Engineer: The target is a bacterial 2,3-bisphosphoglycerate-dependent phosphoglycerate mutase.

Target sequence: MKTLTLLRHAKSGWDDTVARDFDRPLNAKGRKAAQVVGAHLRELGLSFDHIVASPAERVVQTIADVAAGYRQPIEPAWDKRLYLASSATLLDVARESPADAERLLMIGHNPGLEDFVLLLMGSGDPALVREAELKYPTATLAELTFDVDDWTALAPAIGTLTRFIRPRDLDPALGPSEE

Starting binder: DELKDYVRRVYAYIRRQAIRQFRREGRERELEEFLAALDRIESDPGVEMEFNGDRYEVYDPDGNLLLRFDDDADPGNTIWYVDEDGRTFRYRLF

Computed backbone of the complex, before any changes:
């Protein structure tokens, strides 16, 4: 069994002094959300034996804040292909994972991450499936399991959605608060 | 090129999200009007899309904002757009 965990970077800020999207940092709410997600990973006792991440600044910062909450280092292989990747590219990257890796973490961007969950998902708890089909928010973790022996066998519609965890599920203050 | 392909995928994504969310709320007329505006904007060779983290914006050649889509707006997507007559529309979806 292989386990794929997908993490969308945390919330970015609007800052008109940033020249490139690649360099756009997290905002304060995003940093807090990433730390809370990291603490939750620690509470669940989750670990990853292969980690691939987009090198965009908001992903770098997401990983740093997740690691702070997790209280363990998170050291990804940086892969430029994950920056604004399509689901097809994400599938290619996932299929390149070492055969002996059992727990893959990928950190990246929408719309590709949402598209990738929808591509891979064949089953899951109806409530989780419904939320994943509606919206994949920033700092949200999706976990799928696959009854395969090798990552090269990853294919559409064979995954089981086993977790879909949003920051607001962990701390209501991180959810909707708009006046 | 890769940028043009990404822009195409973002428009497709915006369309998918609008269809899901407006229909969930029973707002079919507003959806039809938005999709017509989105088609017009996407087909205009003079517009340019800008990416701002979790926000997508489309501008005309004069720098006027035509469309704003907040991918992670609370509680859901927030859509702002200008129709052919210059009327502005704002939707907060959940």
């Amino acid at each position: 069994m292989k386990t794929l965990t997908l993490l969308r970077h945390a919330k970015s800020g609007w800052d008109d002094t940033v020249a490139r999207d690649f360099d756009r940092p997290l905002n304060a709410k995003g940093r807090k959300a990433a730390q809370v997600v990291g603490a939750h990973l620690r509470e669940l006792g989750l670990s990853f034996d292969h980690i691939v991440a987009s090198p965009a600044e908001r992903v770098v910062q997401t990983i740093a804040d997740v690691a702070a909450g997790y209280r363990q280092p998170i050291e990804p292989a940086w892969d430029k292909r994950l920056y604004l990747a399509s689901s097809a590219t994400l599938l290619d990257v996932a299929r390149e994972s070492p055969a002996d890796a059992e727990r893959l973490l990928m950190i990246g961007h929408n719309p590709g991450l949402e598209d990738f969950v929808l591509l891979l998902m064949g089953s899951g708890d109806p409530a989780l499936v419904r939320e994943a089909e509606l919206k994949y928010p920033t700092a949200t973790l999706a976990e799928l399991t696959f009854d395969v022996d090798d990552w090269t066998a990853l294919a559409p519609a064979i995954g089981t959605l086993t977790r879909f965890i949003r920051p607001r599920d962990l701390d209501p203050a991180l959810g909707p608060s708009e006046e | 090129d890769e940028l043009k392909d990404y822009v195409r995928r973002v428009y497709a994504y915006i369309r998918r999200q609008a269809i899901r969310q407006f229909r969930r709320e029973g707002r079919e007329r507003e959806l039809e009007e938005f999709l017509a505006a989105l088609d017009r904007i996407e087909s205009d060779p003079g517009v340019e899309m800008e990416f701002n983290g979790d926000r997508y914006e489309v501008y005309d050649p004069d720098g006027n904002l035509l469309l704003r889509f907040d991918d992670d707006a609370d509680p859901g997507n927030t859509i702002w757009y200008v129709d052919e007559d210059g009327r502005t529309f704002r939707y907060r979806l959940f």

Analyst: All structures and binding effects discussed here are computed, not measured.

Engineer: What happens with R9N and D71L? The binder's R9 hydrogen-bonds to the backbone of target L84 and rests on S86, while its D71 forms a salt bridge with target R8.

Analyst: Predicted binding is weaker. Both replacements only graze the target. Leaving R8 without its acidic partner may be costly, though the mutations are not tested separately.

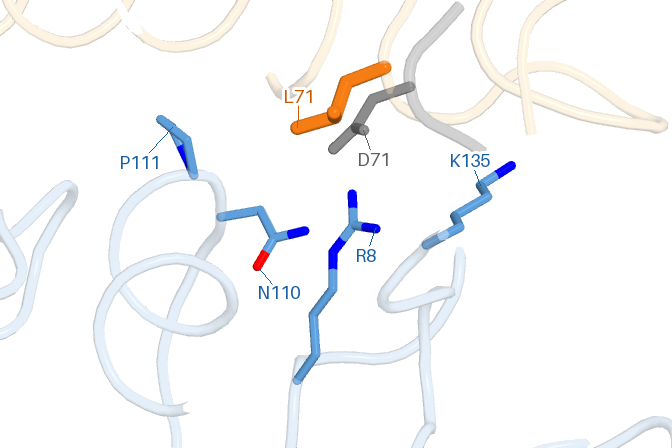
D71L near target R8, N110, P111 and K135, with the old side chain gray, the new one orange and target residues blue. Throughout, dashed lines are the polar contacts of just the one model drawn; the text counts only contacts that most of the models share.

Engineer: How about N52F? This binder strand residue lies against target W14 and R24, hydrogen-bonding to the latter.

Analyst: It is predicted to stabilize the complex greatly, and the mutant becomes the parent. F52 packs against target R24, and binder D70 picks up W14. An aromatic face against arginine probably outweighs the lost hydrogen bond.

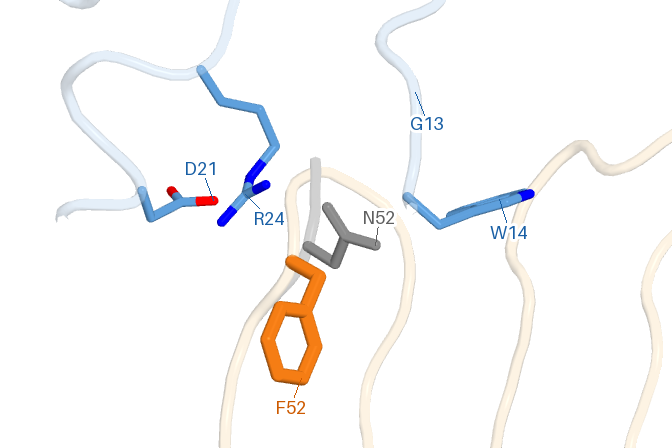
N52F with target W14, D21 and R24.

Engineer: Suppose we pair F52N with F94D. The binder's F52 leans on target R24, and its terminal F94 on target L134.

Analyst: Predicted binding is much weaker. N52 regains its hydrogen bond, but D94 finds no lasting partner. Undoing the earlier gain likely explains much of this, and losing the terminal ring may add to it.

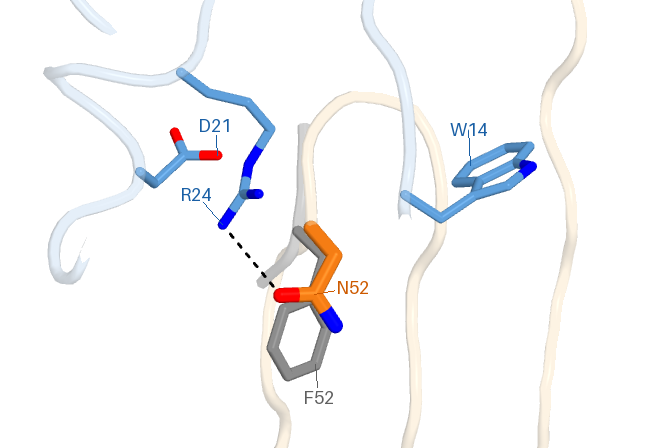
F52N with target W14, D21 and R24.

Engineer: And R9V with D70K? Binder R9 contacts target L84 and S86, and D70 lies against target W14.

Analyst: Predicted binding is essentially unchanged, so the parent stays. V9 packs on target S86 and P111, while K70 only brushes W14. Arginine seems dispensable at position 9, perhaps because packing can replace its hydrogen bond.

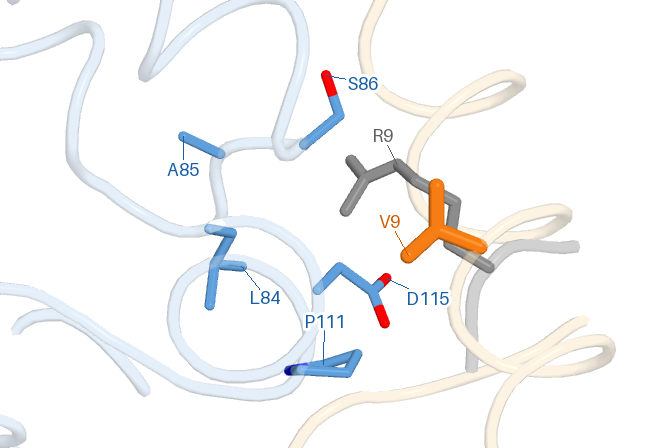
R9V with target L84, S86 and P111.

Engineer: What do F52W and R55I do? Binder F52 covers target R24, and binder R55 lies along target W14.

Analyst: They are predicted to destabilize the complex substantially. W52 still reaches target R24 and adds A19, but I55 has no steady contact, and binder D70 also leaves W14. Uncovering that tryptophan may be the problem, or the larger ring may fit poorly.

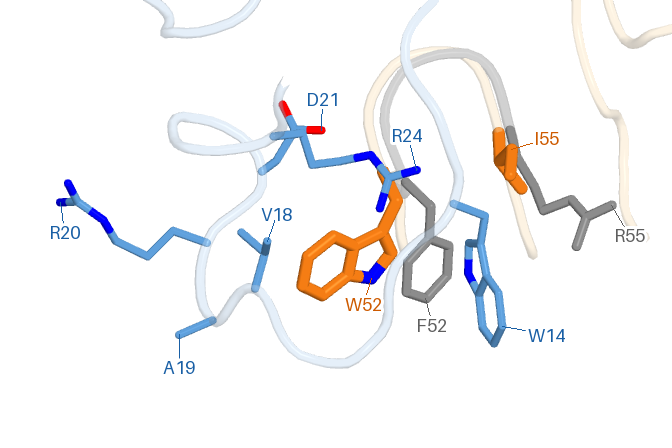
F52W and R55I with target W14, A19, D21 and R24.

Engineer: What about R20Y? In the binder's helix, R20 forms a salt bridge with target E114 and both hydrogen-bonds to and packs on E133.

Analyst: The mutant's predicted binding is weaker. Tyrosine keeps the packing on E133 but neither polar interaction, suggesting that this acidic patch wants a positive charge as well as bulk.

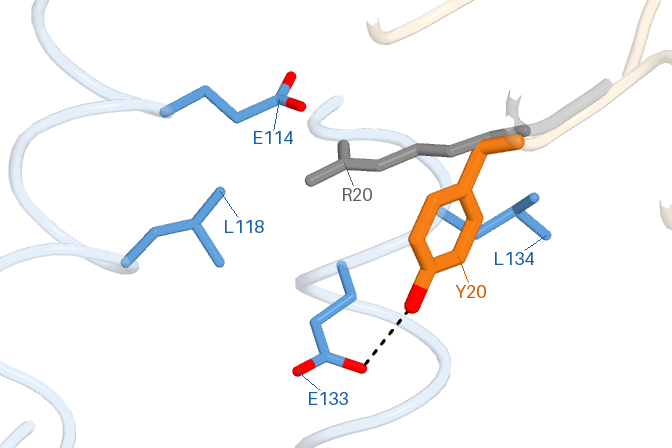
R20Y with target E114, L118, E133 and L134.

Engineer: Take P75I and F94S. Binder P75 touches target E179, and F94 touches target L134.

Analyst: Together they are predicted to destabilize the complex. I75 packs on target R168 instead, S94 makes no steady contact, and binder D72 loses its hold on target K11 and K135. Either losing the ring or loosening the loop could be responsible.

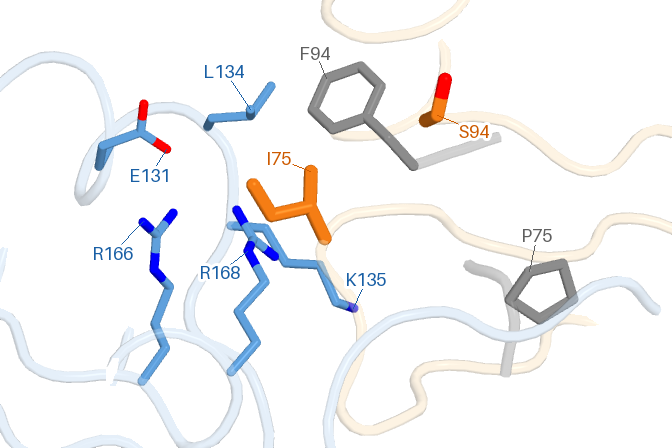
P75I and F94S near target L134, K135 and R168, with the old binder laid onto the new pose.

Engineer: How do Y6L and G53K fare? Binder Y6 sits on target L84 and P111, and the backbone of G53 hydrogen-bonds to target D21.

Analyst: Predicted binding is far weaker, and the binder's placement is too uncertain to read contacts from. The turn may need glycine's flexibility and small size, or leucine may cover the hydrophobic patch poorly.

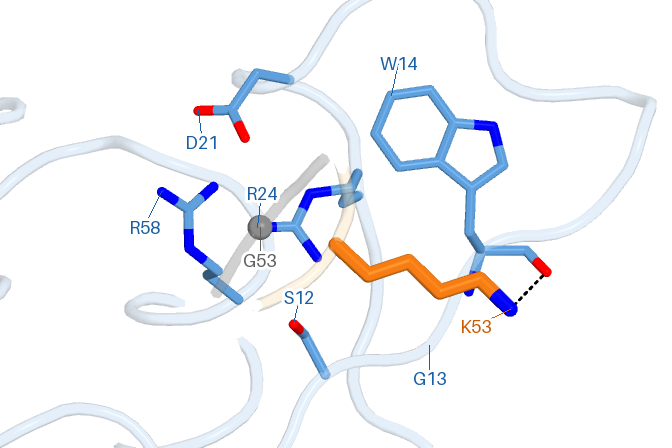
G53K with target W14, D21, R24 and R58.

Engineer: And F94R alone, replacing the binder ring that touches target L134?

Analyst: Weaker binding is predicted. Arginine settles on no target residue, just as aspartate and serine fail to. This single mutation suggests that the position benefits from a hydrophobic side chain.

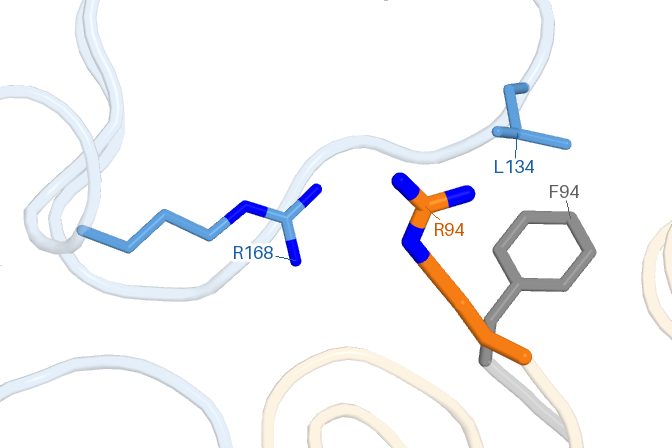
F94R with target L134 and R168.

Engineer: Consider R9K with R16A. Binder R9 contacts target L84 and S86, while R16 forms salt bridges with target E114 and D115.

Analyst: The pair is predicted to destabilize the complex severely. K9 skims S86 and P111, and A16 has no stable contact. Since position 9 tolerates valine in another mutant, the lost R16 salt bridges are the likelier cause.

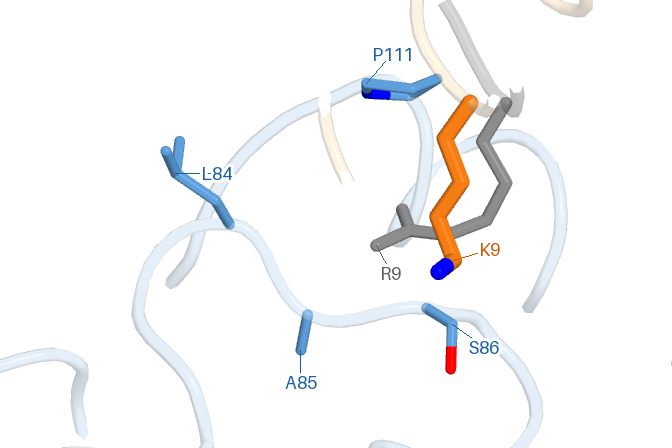
R9K with target L84, S86 and P111.

Engineer: What does D71M do? In the parent, binder D71 pairs with target R8, and its backbone hydrogen-bonds to target K11.

Analyst: It makes predicted binding much weaker. Methionine packs on target N110 and P111, and its backbone bonds to K135 instead. That packing apparently cannot make up for the salt bridge.

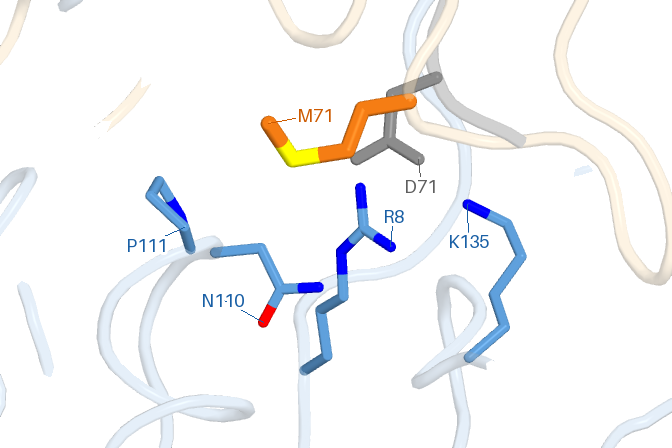
D71M with target R8, N110, P111 and K135.

Engineer: And D71K, at that same binder position facing target R8?

Analyst: Predicted binding is again far weaker, this time with no reliable pose. Lysine would bring a positive charge up to R8, so repulsion is plausible. Together with the leucine and methionine mutants, this points to a need for an acid.

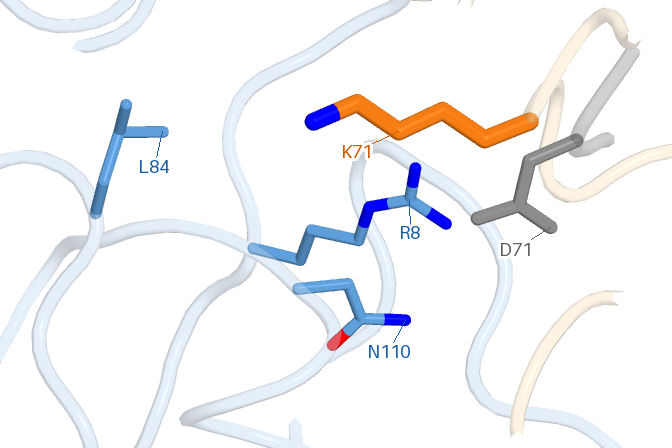
D71K with target R8, L84 and N110.

Engineer: What about A73G and N77D? Binder A73 grazes target K11 and W14, and N77 hydrogen-bonds to target K135.

Analyst: These are predicted to stabilize the complex, and both pass into the new parent. G73 remains peripheral, while binder D77 and D71 form salt bridges with K135 as D72 lets go of it. Charge pairing probably helps, though glycine may also relax the loop.

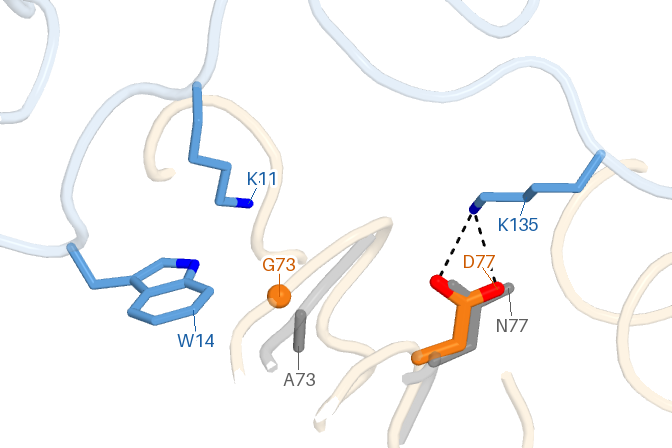
A73G and N77D with target K11, W14 and K135.

Engineer: How does R20E turn out? Binder R20 pairs with target E114 and hydrogen-bonds to the backbone of E133 and L134.

Analyst: A large destabilization is predicted. E20 holds no contact, the binder shifts, and its Y6 and R9 leave target L84. The acidic patch likely repels glutamate, which would explain why it does more harm than neutral tyrosine.

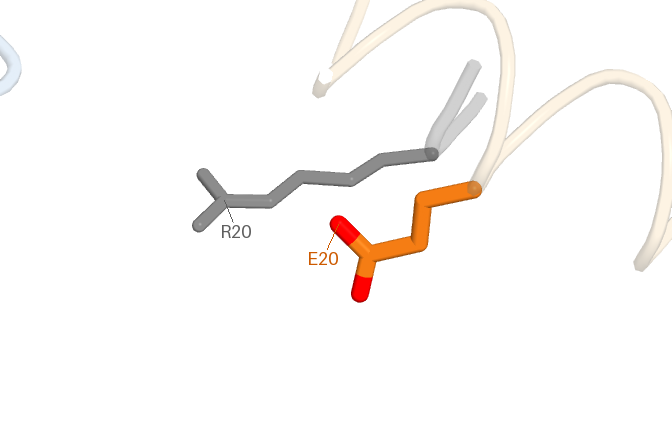
R20E, with the old binder laid onto the new pose and no target residue near enough to draw.

Engineer: Now Q17R with P75D? Binder Q17 hydrogen-bonds to target E114, and P75 rests on target E179.

Analyst: Predicted binding is stronger, so this mutant becomes the parent. R17 forms a salt bridge with E114 and packs on target K135, despite the nearby positive charges of K135 and R8. D75 only brushes target P176 and S177. The added bridge is a plausible reason, but neither mutation is tested alone.

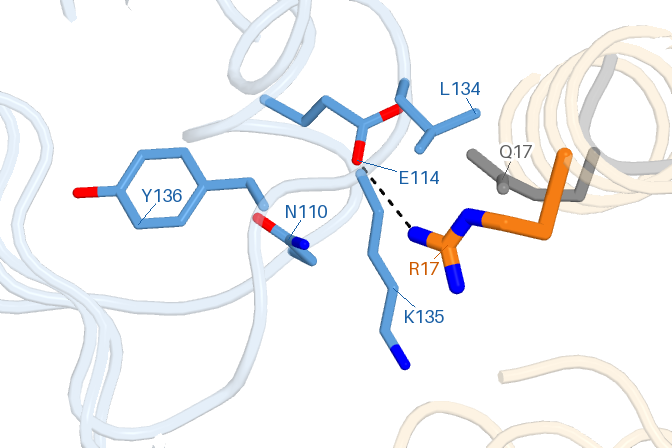
Q17R with target N110, E114, L134 and K135.

Engineer: What comes of Y6M and R55W? Binder Y6 spans target L84 and P111, and R55 lies on target W14.

Analyst: They are predicted to destabilize the complex. M6 keeps L84 but not P111. W55 still packs on W14, yet binder D70 loses that contact and D72 loses target K11. Reduced coverage by the helix or a disturbed loop could account for it.

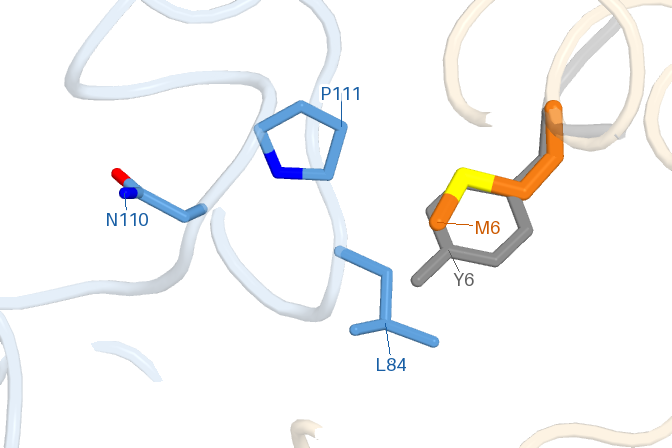
Y6M with target L84, N110 and P111.

Engineer: And Q21N with D71E? Binder Q21 packs on target L134, and D71 pairs with target R8.

Analyst: Predicted binding comes out weaker. The shorter N21 hardly reaches L134. E71 keeps the salt bridge, but neighboring D70 and D72 lose target W14 and K11. Charge alone may not suffice if the extra length displaces the loop, although Q21N could share the blame.

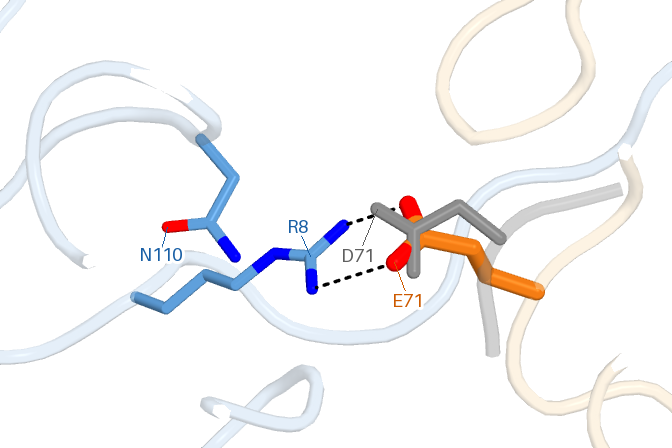
D71E with target R8 and N110.

Engineer: What about Y13L? Binder Y13 hydrogen-bonds to target N110 and packs on N110, P111 and E114.

Analyst: Predicted binding stays about level, and the parent is kept. Leucine retains only P111, while binder D71 takes up a hydrogen bond to N110 and R9 packs on P111. These neighbors may compensate for the missing tyrosine.

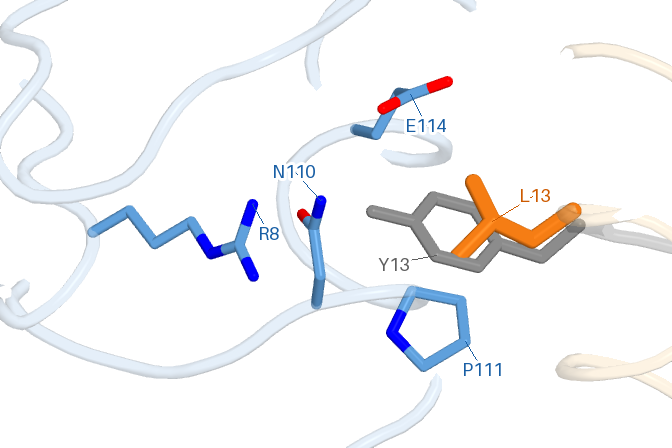
Y13L with target R8, N110, P111 and E114.

Engineer: Which design is best overall?

Analyst: The one carrying Q17R, N52F, A73G, P75D and N77D. Its modelled interface is confident, and its predicted binding is much stronger than at the start.

Final binder: DELKDYVRRVYAYIRRRAIRQFRREGRERELEEFLAALDRIESDPGVEMEFFGDRYEVYDPDGNLLLRFDDDGDDGDTIWYVDEDGRTFRYRLF

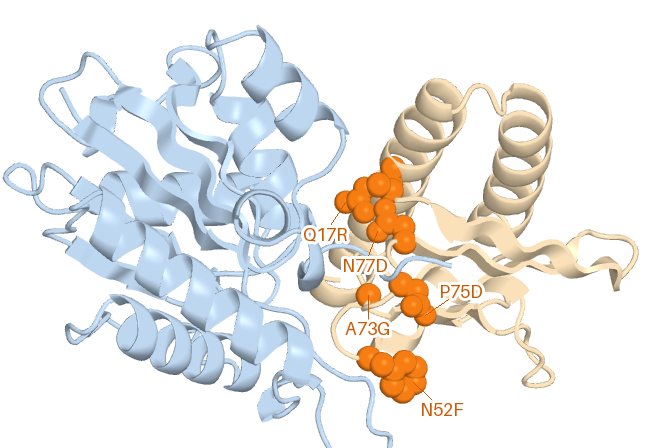
The final complex, with the target pale blue, the binder pale orange and side chains that differ from the start as orange spheres.

Engineer: So what does this target want from a binder?

Analyst: The predictions favor charges matched to two different patches. On the binder's helix, arginines at 16, 17 and 20 face the acidic surface around target E114, D115 and E133. In and beside the binder's loop, aspartates at 71, 72 and 77 meet target R8, K11 and K135.

They also favor phenylalanine at binder position 52, against target R24, and at 94, which touches target L134 in earlier models and P176 in the final one. Binder Y6 over target L84 and P111, G53 beside target D21 and R55 on target W14 look worth keeping, though that evidence comes only from paired mutations. Positions 9 and 13 appear to accept smaller hydrophobic side chains.

What the predictions advise against is removing or reversing the charge at binder positions 20 and 71, even when the replacement offers packing, and putting a polar or charged residue at 94.